Engineer: What is the starting design, and how does it sit on its target?

Analyst: It is a 63-residue minibinder against a STAS domain-containing protein from Mycobacteriaceae. All structures and binding effects discussed here are computed, not measured.

Engineer: The target sequence is: MSVIDQNASRFAARTKSGVISLFSSTDDTARFTAHWHRPSAVLVRAAGEIDAVNARHLVEYATRYLDGHRTLVLDLQGLQFFGTDGLVALDQIRRHCAVQGIEWSVVPGRAVTKLLDISGDSSTFPLSDSIPDVWRKLAL

The binder starts as: MPEEDRPPEERYSERLRRRIVRKVKERMAAEGVSEEEMEALARKQGTAALDLWLRMQDERDAQ

Co-folded model of the target and the binder:
Amino acid sequence: MSVIDQNASRFAARTKSGVISLFSSTDDTARFTAHWHRPSAVLVRAAGEIDAVNARHLVEYATRYLDGHRTLVLDLQGLQFFGTDGLVALDQIRRHCAVQGIEWSVVPGRAVTKLLDISGDSSTFPLSDSIPDVWRKLAL
Amino acid sequence: MPEEDRPPEERYSERLRRRIVRKVKERMAAEGVSEEEMEALARKQGTAALDLWLRMQDERDAQ
């Protein structure tokens, strides 16, 4: 019960346009999956919405399986919404990869691209257009 | 709490958040959001109010 309230109730104001966009999302939580791509890459996919309630889950899940791996691929194309705390989380992941010497790439999708454009951070992150493009660029 | 007592990563994340918030507010102003509207959103503190505006921006762009 409380988990649903954390994701759904943050923007409970009932303006016709803004609230409708907020509540038209059927996913109150983000979903994360991780896949190992041999020999040394982890692919993490996120879907749903990333907001202040769950942004640190993006960090936790993205970095959970990196020990012993040299490459992280973040597929964020399934996100319907990506808020300002999501961008803070993405930068935390960037810094983690830099400290640990992990090569990484992000496939941002529409929601993430929009916020990056607004914030002026489109060149801050290693962006790629698609997962196949990532594998081609990493040559491995 | 004194700023120098915070872990370095928390100080960095706080500065980054402020920069992101500033950039979103600058875009809001460029899109014609009045100072009164900005103040109403900011009363909720933090990124939650700005996230509401970001969602509303999608609706405006679709028109």

Which parts meet?

Analyst: Binder helix 1 lays Y12, L16 and I20 along the target helix spanning T84 to R95, while its R17 and R19 form salt bridges with target D85 and D121. On binder helix 3, D51, L54 and R55 gather around target F81, and D58 and D61 pair with target K114.

Engineer: Each step is compared with the parent, the best design so far. What does A48V do?

Analyst: The ranking hardly moves. Neither alanine nor valine at this binder loop position keeps a lasting contact with the target.

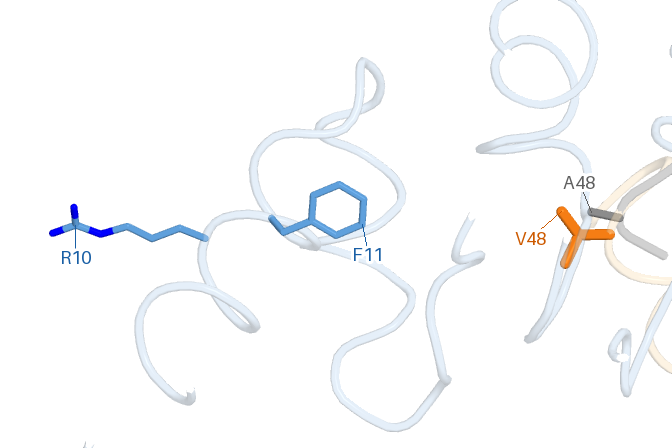
A48V near target R10 and F11, with the old side chain gray, the new one orange and target residues blue. Each close-up shows one of several predicted models, with close polar atoms joined by dashes; the text follows the consensus of the predictions, so the two can differ.

Engineer: And D51L, in helix 3?

Analyst: It ranks far worse. The binder's aspartate rests against target F81 and G83 and hydrogen-bonds to T84, including its backbone. Leucine cannot make those bonds, which may be why the variant has no reliable placement on the target.

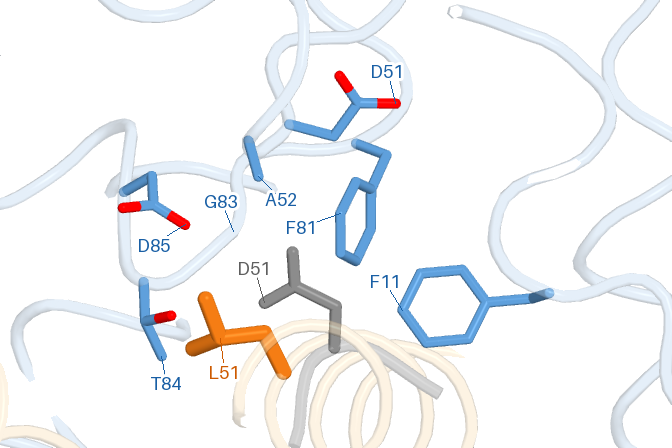
D51L laid onto the parent's pose, near target F81, G83, T84 and D85.

Engineer: How does E59S fare?

Analyst: It comes out about level. Neither side chain at this helix 3 position steadily engages the target. Elsewhere, hydrogen bonds to target R95 and K114 appear and a contact with target G83 goes, with no net benefit.

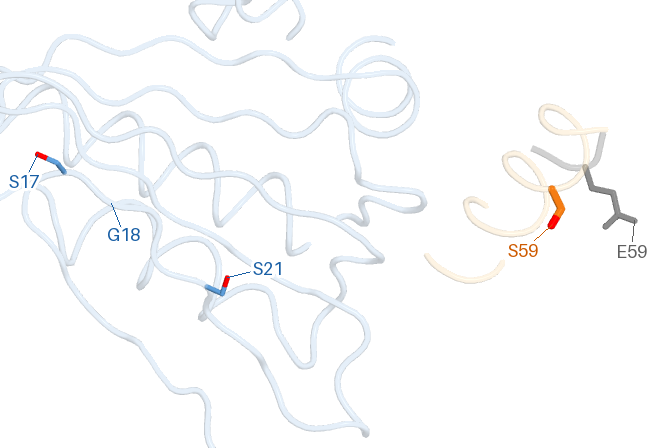
E59S, with target S17, G18 and S21.

Engineer: What about Y12E, in helix 1?

Analyst: The calculation has no clear preference. Tyrosine hydrogen-bonds to target D91 and lies against D91 and R95. Glutamate stays against R95 and forms a salt bridge with it, plausibly trading one polar interaction for another.

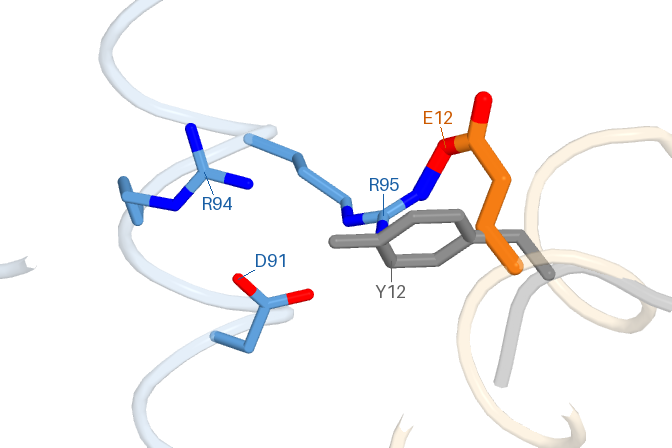
Y12E beside target D91, R94 and R95.

Engineer: What happens with L54E?

Analyst: It is strongly disfavored. Leucine on helix 3 sits against the ring of target F81, whereas the glutamate variant cannot be placed with confidence. Burying a charge in these largely nonpolar surroundings is probably costly.

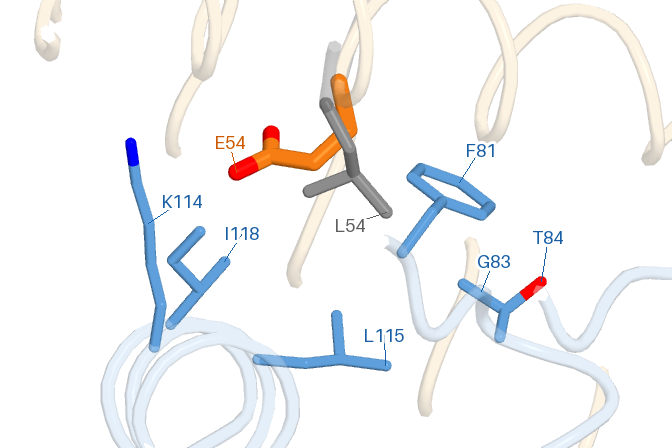
L54E among target F81, L115 and I118.

Engineer: And L16D?

Analyst: That mutation ranks worse. Leucine on helix 1 touches target D91, so aspartate would probably bring two negative charges together while offering less packing surface. The variant's pose is too uncertain to confirm this.

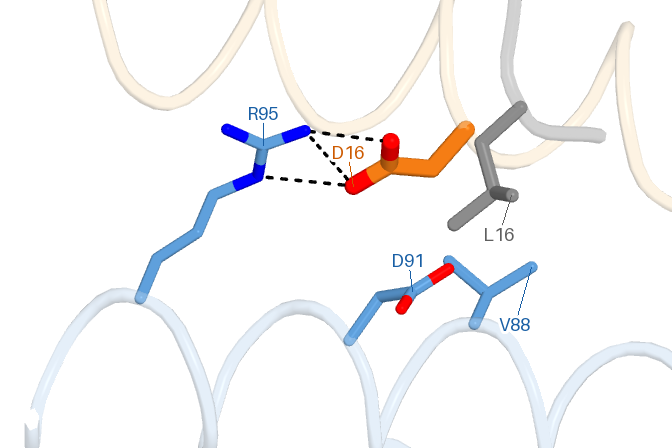
L16D, with target V88, D91 and R95.

Engineer: How does D51W compare?

Analyst: The calculation disfavors it heavily and yields no dependable pose. Tryptophan is much bulkier than aspartate and cannot accept hydrogen bonds from target T84 as a carboxylate can. Either could contribute.

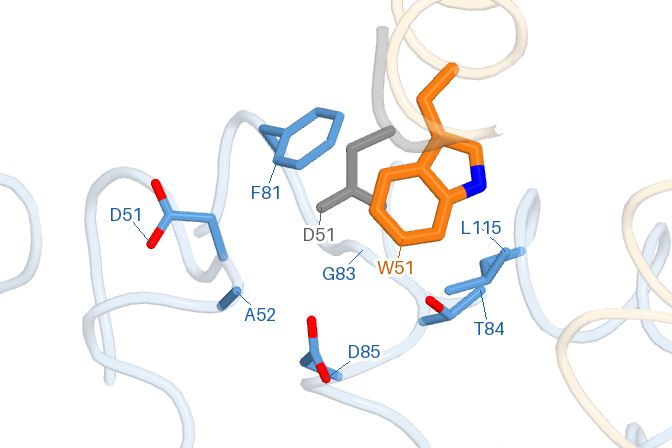
D51W near target F81, G83, T84 and D85.

Engineer: What does Y12F do?

Analyst: It ranks worse. The ring still lies against target D91 and R95, but the hydrogen bond to D91 goes with the hydroxyl. A purely nonpolar ring may shield that carboxylate from water without giving it a partner.

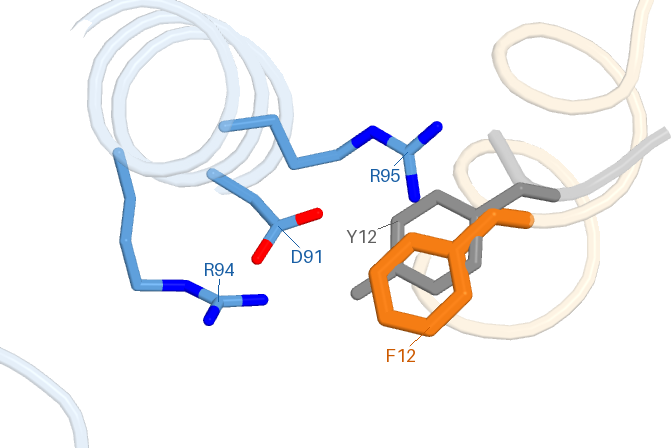
Y12F beside target D91, R94 and R95.

Engineer: And D51R?

Analyst: It roughly ties with the parent. Arginine keeps the contact with target F81 and replaces the bonds to T84 with salt bridges to E49 and the target's own D51. Binder R55 loses its hold on F81. The position seems to accept either charge, provided the side chain finds polar partners.

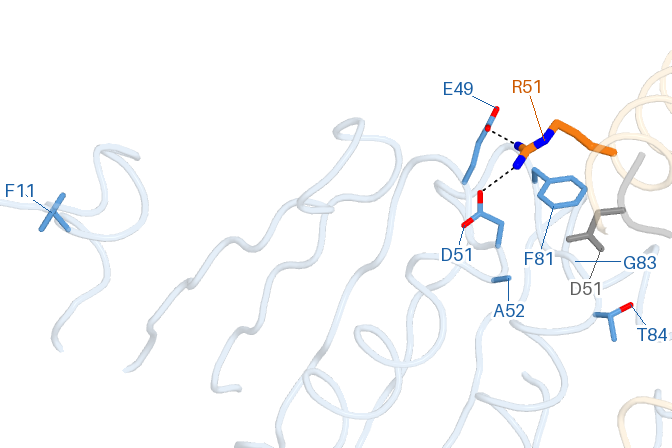
Binder mutation D51R, with the target's E49, D51, F81 and T84.

Engineer: What about Y12A?

Analyst: The ranking is essentially unchanged. Alanine gives up target D91 and only grazes R95, while the backbone of binder Q57 gains a hydrogen bond to target K114. Tyrosine thus looks dispensable, suggesting that phenylalanine's trouble lies in keeping the ring without its hydroxyl.

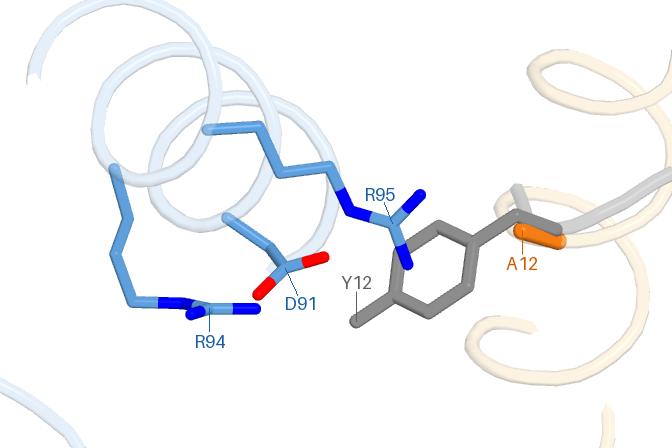
Y12A beside target D91, R94 and R95.

Engineer: How does S13N fare?

Analyst: It ranks better and becomes the parent. Serine on helix 1 only brushes target V88, Q92 and R95. The longer asparagine settles against V88 and Q92 and hydrogen-bonds to R95. That apparently outweighs binder D51 losing its contact with target G83 and a hydrogen bond to T84.

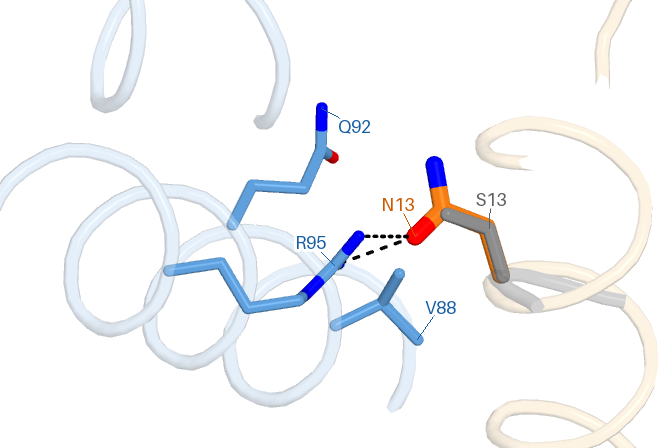
S13N, with target V88, Q92 and R95.

Engineer: With N13 in place, what does L50A do?

Analyst: The calculation favors it, so it is carried forward. Leucine here on helix 3 has no persistent target contact, and alanine just skims target T84. However, neighboring binder D51 regains its contact with target G83 and its bond to T84. The smaller side chain may let the helix seat more closely.

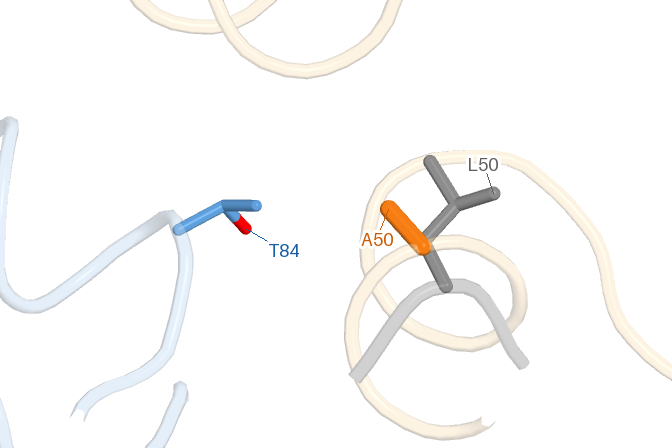
L50A near target T84.

Engineer: And W53V?

Analyst: This step ranks worse. Tryptophan on helix 3 lightly touches target I118, and valine loses even that. So faint a contact explains little, though the large ring may also support the binder's own fold.

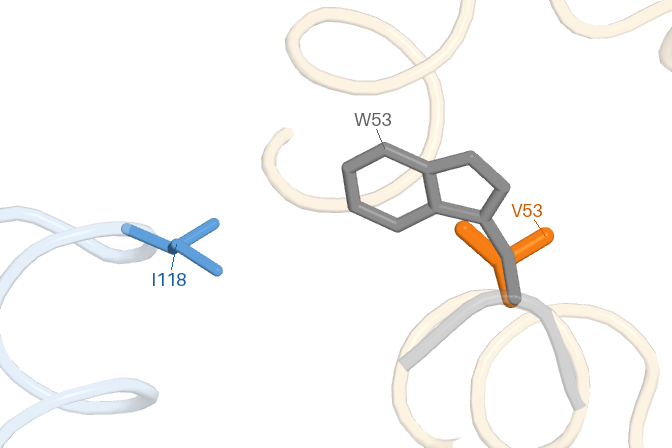
W53V near target I118.

Engineer: What happens with D58L?

Analyst: It is favored and joins the parent. Aspartate on helix 3 forms salt bridges with target R110 and K114, while leucine nestles against F81, A111 and K114. Binder V21 and W53 also gain packing against target T84 and I118 respectively, although binder D51 parts from G83 and binder L54 from F81. Covering this nonpolar patch may be worth more than salt bridges that compete with water.

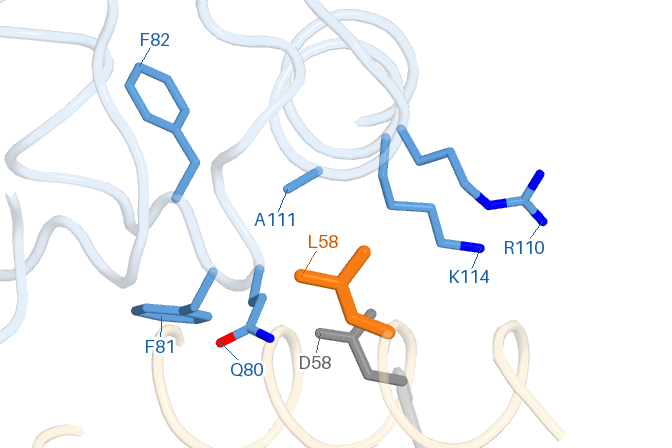
D58L among target F81, R110, A111 and K114.

Engineer: How does R17N compare?

Analyst: It ranks about the same, so arginine stays. On helix 1, the salt bridge to target D85 gives way to a hydrogen bond with T84 and packing against V88, apparently an even exchange.

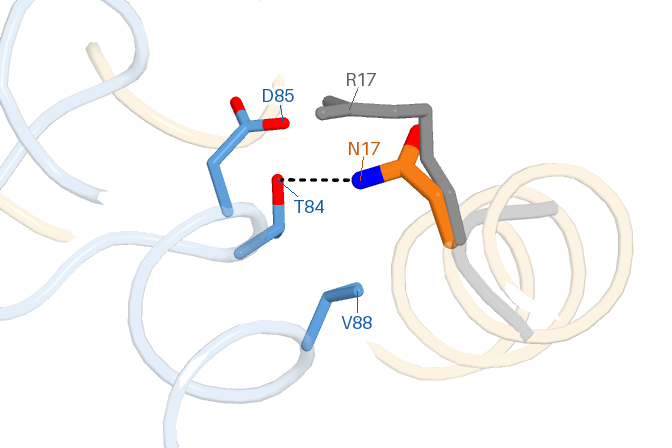
R17N, with target T84, D85 and V88.

Engineer: What about D51P?

Analyst: The calculation disfavors it. Proline loses the hydrogen bonds to target T84 and scarcely reaches F81, and a new contact between binder R17 and T84 does not compensate. This fits a need for polar partners here, and proline may also disturb the helix.

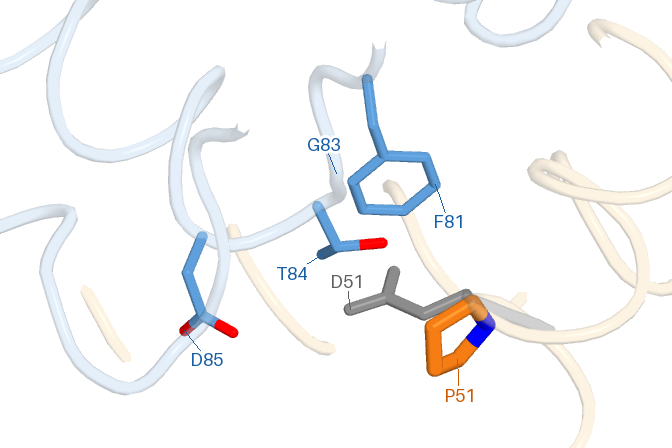
D51P near target F81, G83, T84 and D85.

Engineer: And K23Q?

Analyst: It makes no appreciable difference, and lysine stays. Both side chains on helix 1 lean on target S119. Glutamine adds a hydrogen bond to that residue's backbone, perhaps merely replacing one made with water.

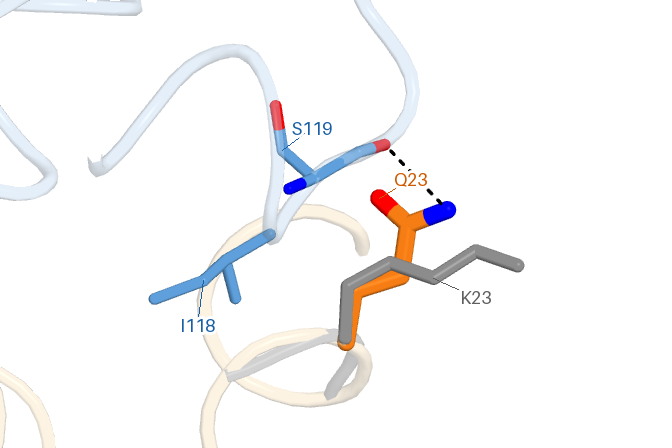
K23Q beside target I118 and S119.

Engineer: Which design ranks best overall?

Analyst: S13N+L50A+D58L, which ranks far better than the start and has a confidently predicted interface. Its sequence is: MPEEDRPPEERYNERLRRRIVRKVKERMAAEGVSEEEMEALARKQGTAAADLWLRMQLERDAQ

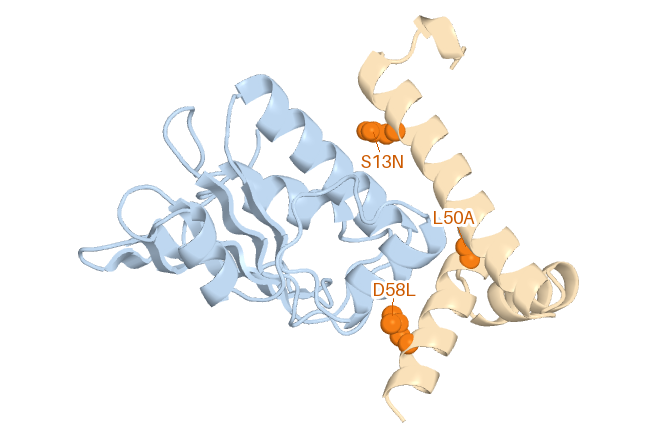
The final complex, with the target pale blue, the binder pale orange and the side chains of S13N+L50A+D58L as orange spheres.

Engineer: So what does this target want from a binder?

Analyst: The predictions favor nonpolar packing from both helices, bordered by well-matched polar groups. On binder helix 1, L16 and I20 cover the target's T84 to D91 stretch, while asparagine at 13 bonds to target Q92 and R95. On helix 3, they favor leucine at 58 against target F81, A111 and K114, leucine at 54, now against target L115, and tryptophan at 53 against target I118. Alanine is preferred to leucine at 50. Binder position 51 does best with a polar partner, through aspartate to target T84 or, in the starting design, arginine to the target's nearby acids.

Binder R19, R55 and D61 add salt bridges to target D121, E49 and K114, though no step tests them. Binder positions 12, 17, 23, 48 and 59 tolerate at least some change. The predictions argue against acids at 16 and 54, leucine, tryptophan or proline at 51, valine at 53, and phenylalanine at 12.